# Minibinder substitutions against an alphaproteobacterial nucleotidyltransferase domain

A helical leucine, with polar and charged patches around it, marks the binding site on this target, a nucleotidyltransferase domain-containing protein from Alphaproteobacteria. All structures and outcomes here were computed, with a model judging each interface, and none was measured.

Target sequence: MTTGSVPPELLDAIVEYFRPLRVILFGSAARGDAGPDSDIDLLVILDDAAPPEKLTLAAGYHSRRSYHRATDVIPCRETVFRRKSRIVGTLAYTAAREGRVVYERR

Starting binder, 93 residues: ELISKELREELRKSVKERSKKIPGVFFEITEDEVFLQNPERILILTLTKEGDRVKIIETMYDIEVGEAVMVVYFSDPKEKRRFLLAFVRSFFL

Structure prediction before any mutation:
């Protein structure tokens, strides 16, 4: 697992909150186009049994704890990710093509 | 206005651009609400000001599986633009 572009304290908080299958870094940070103060974009892939409250932006916001840097945390279920990753124009498609897996559950 | 005229136009532009590749999108953006709908989901964010904080009511209805959730939370007003842009992005997940 590489975490080079994701601060360890942020990733640890997200993993503790969500207990995800995977976390994918995408967007400008994943492409190497990030400038100073660029957002960190994370797609959090959850088990299909995940309750719907963990699929909200509220869940992404709370998972950061006190981490204050510009971070977008977007959760989705694994089946949704697999289906959407084949559809041009979706975030899942972008993450699948350009993203880097920064956490994976064994 | 919790969602300024300039920010509403930025959000509308984002939805329109992303909808070029994803059909069936209906949206409505007002001074305090972002409504996004397609055949799979309905997402709604409603904002109100409570003191020095922004109160957010987030509603998600997944039409395909019949799930619904509504959560109420508060955010730092400085994060409002990022929240709203991320909300649009998450709709196009």
């Amino acid at each position: 697992m590489t975490t080079g572009s994701v601060p360890p304290e942020l990733l640890d908080a997200i993993v503790e909150y969500f207990r995800p299958l995977r976390v994918i870094l995408f967007g400008s940070a994943a492409r190497g186009d990030a400038g100073p103060d660029s957002d960190i974009d994370l797609l959090v892939i959850l088990d299909d049994a995940a309750p719907p409250e963990k699929l909200t932006l509220a869940a992404g916001y709370h998972s950061r704890r006190s981490y204050h840097r510009a971070t977008d945390v977007i959760p989705c279920r694994e089946t949704v990710f697999r289906r959407k990753s084949r559809i041009v124009g979706t975030l899942a498609y972008t993450a699948a093509r350009e993203g880097r897996v920064v956490y994976e559950r064994r | 206005e919790l969602i300024s005229k300039e920010l509403r136009e930025e959000l509308r532009k984002s939805v329109k651009e992303r909808s070029k590749k994803i059909p069936g999108v209906f949206f409505e953006i007002t001074e305090d609400e972002v409504f996004l709908q397609n055949p799979e989901r309905i997402l709604i964010l409603t904002l109100t000001k409570e003191g020095d904080r922004v109160k957010i009511i987030e509603t998600m209805y997944d039409i395909e599986v019949g799930e619904a959730v509504m959560v109420v939370y508060f955010s730092d007003p400085k994060e409002k633009r990022r929240f709203l842009l991320a909300f649009v992005r998450s709709f196009f997940l």

That leucine is target L57. The starting binder met it with F83 and F87 of helix 2 and E58 of strand 4. Each variant was made from, and compared with, the best design so far, called the template.

## 1. F87P

F87P scored far below the starting design and was dropped. The phenylalanine had packed against target L57, and with proline the model could not place the binder reliably. Proline removes the aromatic ring and a backbone NH within helix 2, so lost packing, a distorted helix or both may be responsible.

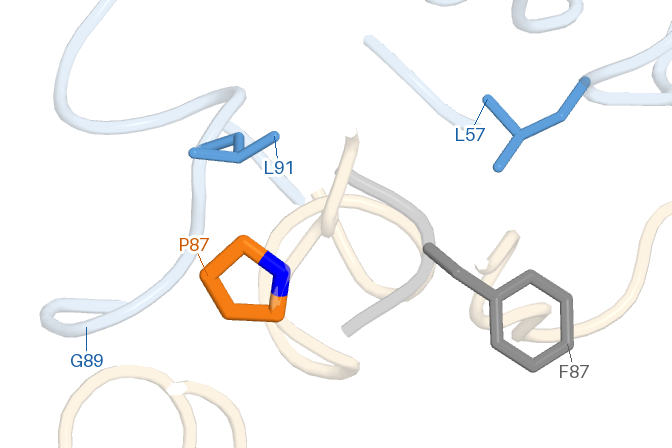
F87P laid onto the earlier pose near target L57, G89 and L91, with the old side chain gray, the new one orange and target residues blue. These views use one predicted model apiece and draw its polar contacts as dashes; the discussion ignores those that don't recur across predictions.

## 2. E64D/M70R

With E64D/M70R the modelled interface improved greatly, and this variant became the template. In a binder loop, D64 kept the glutamate's salt bridge to target R83, adding packing on V80 and a backbone hydrogen bond to R77. On strand 5, M70 had made no stable contact, whereas R70 lay against target E53, T56 and A58 and hydrogen-bonded to the E53 backbone. Binder E67 lost its salt bridge to target R77. Either substitution could account for the gain.

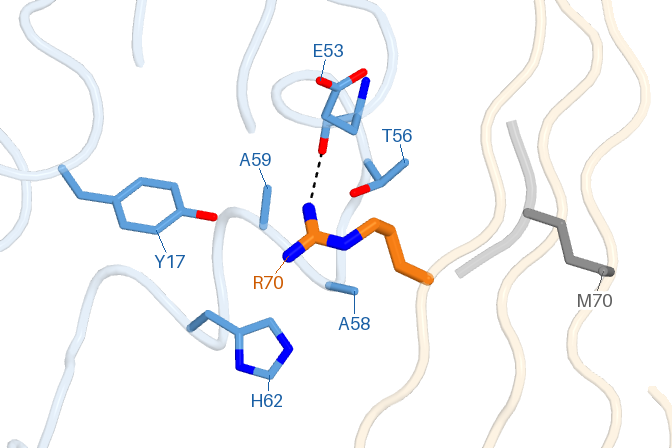
M70R near target E53, T56 and A58, with the old binder laid onto the new pose.

## 3. I22R/F74D

I22R/F74D was computed to be strongly unfavorable and was discarded. Binder loop residue 22 extended its contact from target G89 to I87 and T90, but on strand 5, D74 lost the phenylalanine's packing against target Y61. Trading hydrophobic side chains for charges may have harmed packing or the binder's fold.

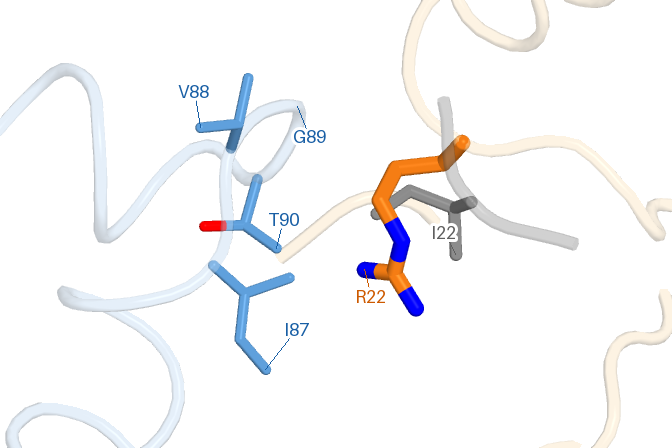
I22R beside target I87, V88, G89 and T90.

## 4. M60L

M60L scored level with the template, which was retained. The strand 4 methionine had rested on target P52 and T56, while leucine only grazed L55 and T56. Close packing here appeared dispensable, although a new hydrogen bond from binder R70 to target Y17 may have compensated.

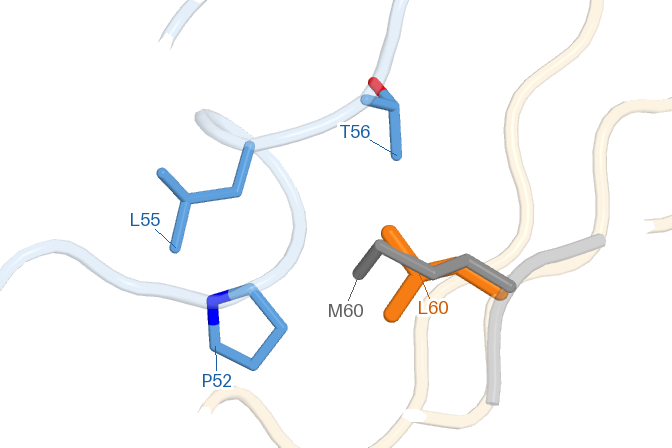
M60L near target P52, L55 and T56.

## 5. R82N

The predicted effect of R82N was neutral, and it was not adopted. On helix 2, R82 had formed a salt bridge with target D39 and packed on A70, which the shorter asparagine scarcely reached. Binder R89 also lost its bridge to target D41. These charge pairs seemed to add little, perhaps because water competes for them.

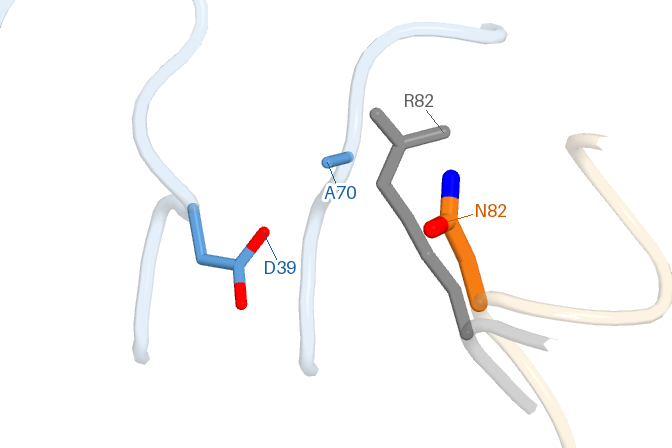
R82N near target D39 and A70.

## 6. E40K/A86G

E40K/A86G was far inferior by the score and was set aside. Binder loop residue E40 had paired with target R83 and K84, and A86 in helix 2 had packed on target L57 and D72. The variant had no dependable pose. Lysine could repel the basic patch, while glycine removes a methyl group and tends to loosen helices, but these effects were not separated.

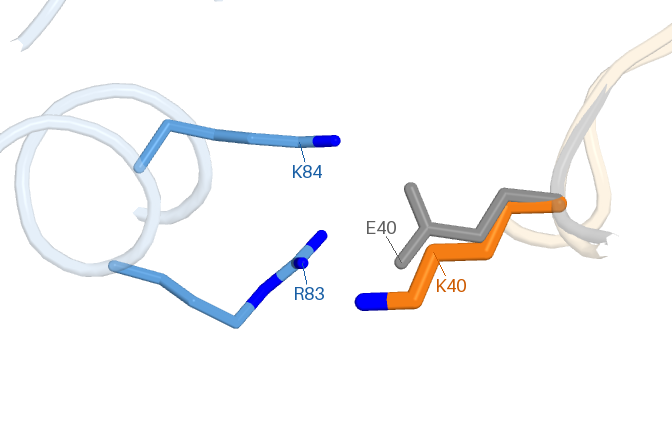
E40K laid onto the earlier pose beside target R83 and K84.

## 7. K21Y/F74D

K21Y/F74D scored below the template and was not kept. On helix 1, Y21 added target V88 to the lysine's contact with G89, while D74 again lacked the packing on target Y61. The shared F74D was a plausible cause here and in variant 3, though it was never tested alone.

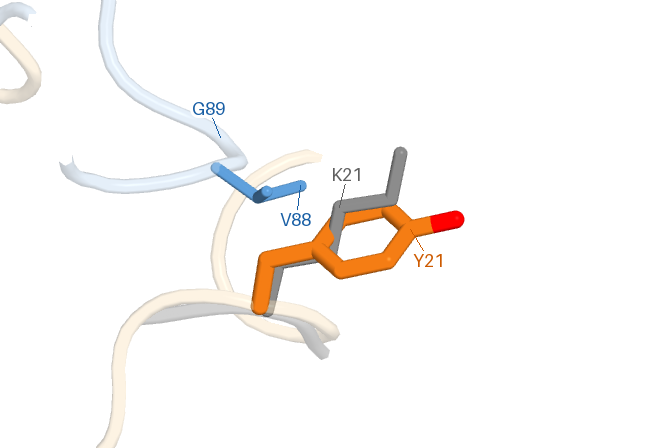
K21Y beside target V88 and G89.

## 8. F83W

F83W made the modelled interface deteriorate sharply, so phenylalanine stayed. From helix 2, F83 had packed on target L57, A58 and Y61, but tryptophan held only Y61. Contacts around binder M60 and V65 shifted too. The larger ring probably did not fit the space beside target L57.

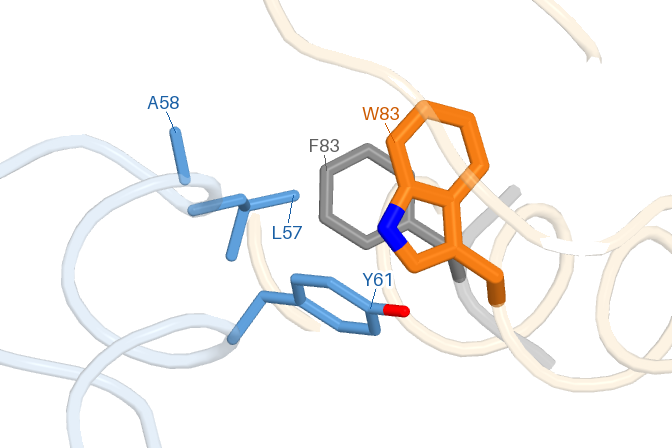
F83W near target L57, A58 and Y61.

## 9. S90F

S90F had a positive predicted effect and joined E64D/M70R in the template. The serine, late in helix 2, had touched only target I74. Phenylalanine kept that contact and reached T56 and L57, while binder M60 gained packing on target L55. The ring likely covered nonpolar surface that the small, polar serine had left open.

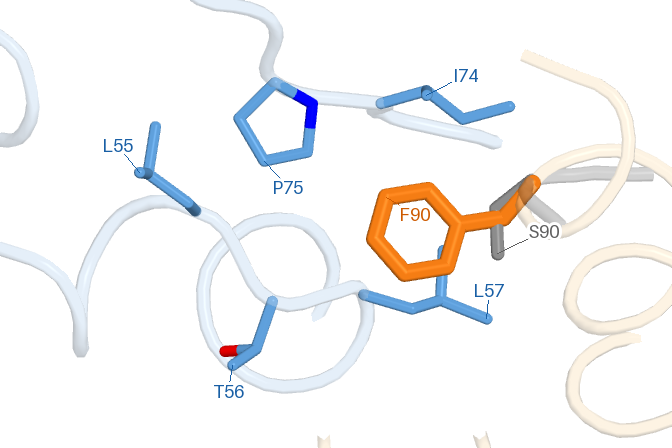
S90F among target L55, T56, L57, I74 and P75.

## 10. E58K/E79L

E58K/E79L scored far below the new template and was dropped. Binder E58 had packed on target T56 and L57 and hydrogen-bonded to the backbone of L57 and A58, while E79 in helix 2 had paired with target R64. The variant could not be positioned with confidence. A carboxylate suits the free NH groups at the start of a helix, and lysine cannot accept their hydrogen bonds. Leucine cannot form a salt bridge either, so both substitutions remained suspects.

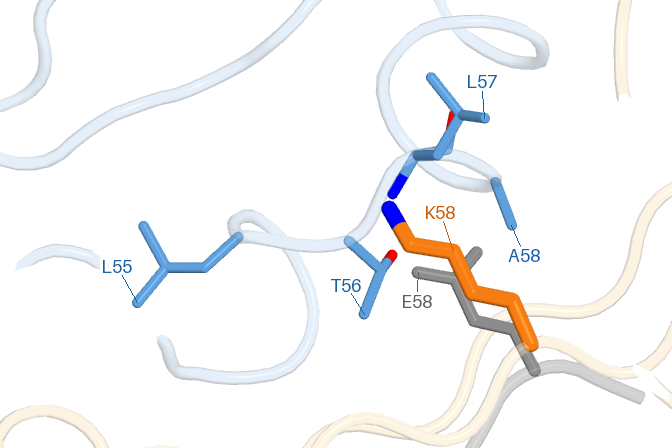
E58K laid onto the earlier pose near target L55, T56, L57 and A58.

## 11. E79P

E79P was computed to be unfavorable, leaving the template unchanged. Proline lost the salt bridge to target R64 and found no lasting contact of its own. Farther away, binder D64 released target R77 and V80, and V65 left P52. The cost may reflect altered helix geometry as well as the missing charge.

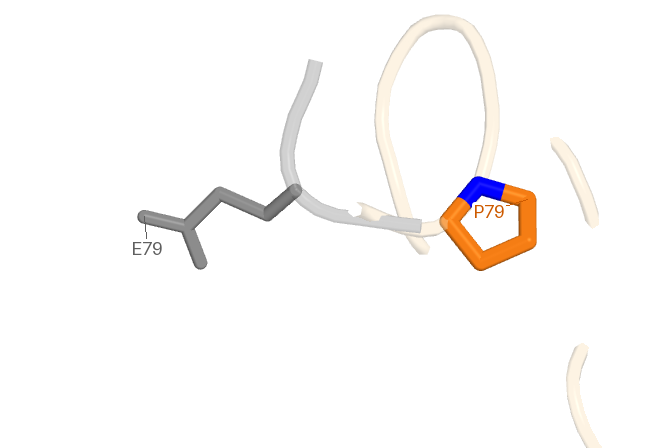
E79P, with the old binder laid onto the new pose and no target residue close enough to be drawn.

## 12. D64R/E67R

D64R/E67R left the score essentially unchanged and was not carried forward. Binder position 64 gave up its contacts with target R77, V80 and R83, placing a positive charge near those arginines instead. Binder R67 only brushed target P52, where E67 had packed, and the bridge from binder E79 to target R64 disappeared. New packing of binder V65 on target R77 and binder F90 on target P75 may have offset this, but the contacts did not clearly explain the tolerance.

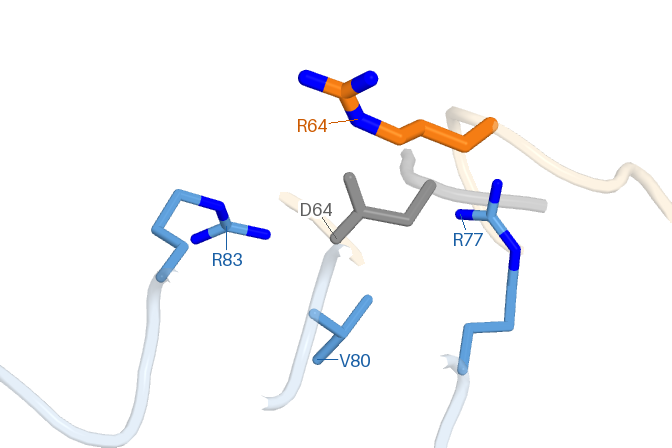
Binder D64R near target R77, V80 and R83.

## 13. K21F/R89K

K21F/R89K was neither superior nor inferior by the score, and the template stood. Binder position 21 exchanged contact with target G89 for V88. In helix 2, K89 preserved the arginine's salt bridges to target D41 and D72, added D39 and packed on L91. Either basic side chain appeared to suit this acidic patch.

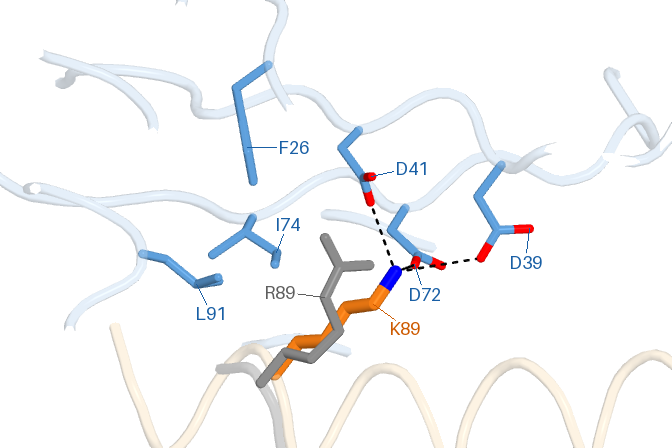
R89K near target D39, D41, D72 and L91.

## 14. F90Y

F90Y was computed to be neutral, so F90 remained. Tyrosine kept the packing on target T56, L57 and I74 and added a hydrogen bond to the L55 backbone, while binder M60 lost contact with that leucine. The new bond may only have repaid the cost of removing water from the hydroxyl.

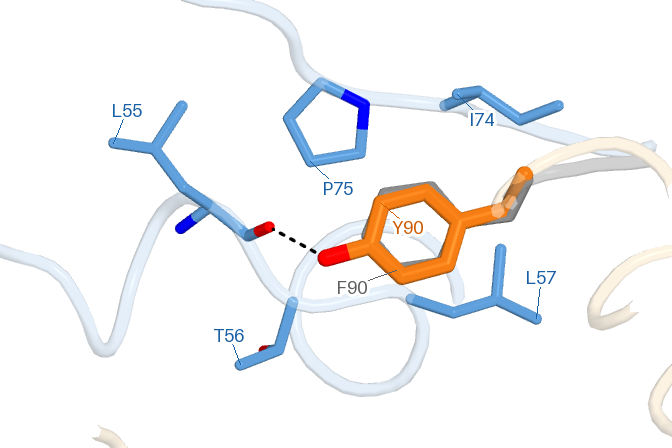
F90Y among target L55, T56, L57, I74 and P75.

## 15. A86Q/L93P

The predicted effect of A86Q/L93P was strongly negative, and the pair was discarded. Binder A86 had sat against target L57 and D72. The C-terminal L93 had packed on target C76 and L91 and formed backbone hydrogen bonds with L91 and A92. No reliable pose emerged for the variant. Glutamine might crowd the alanine's space, and proline lacks a backbone NH to donate, so either could have disrupted the fit.

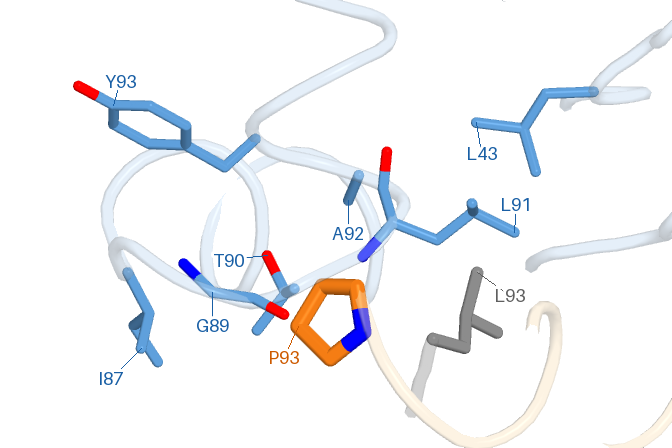
L93P laid onto the earlier pose near target T90, L91 and A92.

## 16. E79D/F90W

Under E79D/F90W the modelled interface deteriorated heavily, and neither substitution was kept. Binder D79 retained the bridge to target R64 and gained packing and a hydrogen bond with Y61. Binder W90 touched target T56, L57 and I74, as F90 had. However, binder F83 lost target A58, and binder A86 lost target L57. The bulkier ring or the shorter acid may have shifted helix 2.

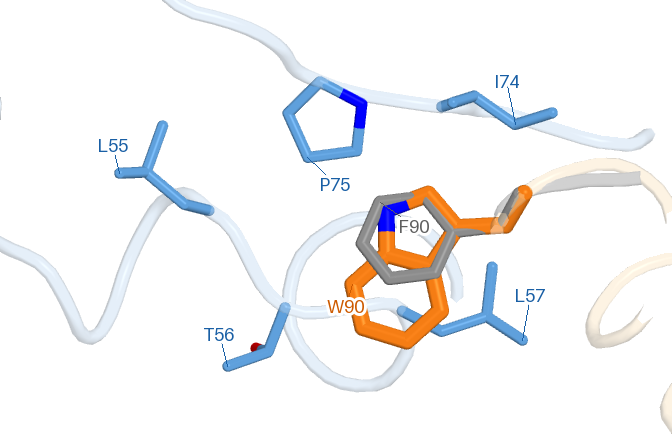
F90W among target L55, T56, L57, I74 and P75.

## The final design

The best design carried E64D/M70R/S90F and scored far above the start, with a confidently predicted interface. Binder R70 showed no steady target contact in this model, leaving its role uncertain.

Final sequence: ELISKELREELRKSVKERSKKIPGVFFEITEDEVFLQNPERILILTLTKEGDRVKIIETMYDIDVGEAVRVVYFSDPKEKRRFLLAFVRFFFL

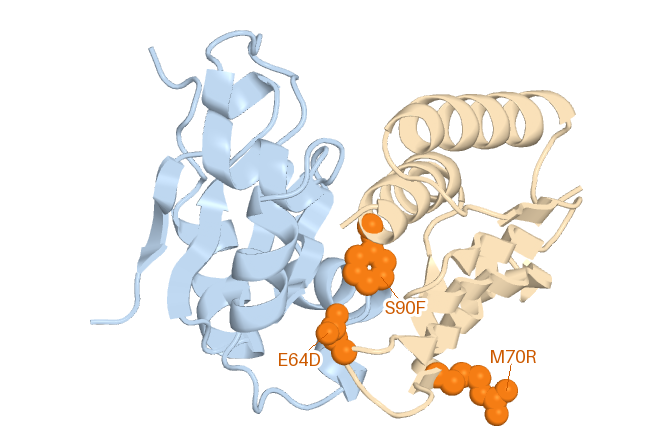
The final complex, with the target pale blue, the binder pale orange and side chains that differ from the start as orange spheres.

## What the target wants

The predictions favor close hydrophobic packing from binder helix 2 around target L57: phenylalanine at 83 and 87, and phenylalanine or tyrosine at 90, which also reaches target I74. Tryptophan at 83 and proline at 79 or 87 were each unfavorable alone.

Evidence from paired substitutions was less certain. It favors keeping binder A86 small, F74 hydrophobic, E58 against the backbone of target L57 and A58, E40 opposite target R83 and K84, and L93 able to pair with the target backbone. It also argues for caution with tryptophan at 90.

Binder positions 60 and 82 tolerated the replacements tried, as did 64 and 67 together, and either arginine or lysine served at 89 against the target's aspartates. Overall, the predictions favor preserving the fit around target L57 over adding peripheral salt bridges.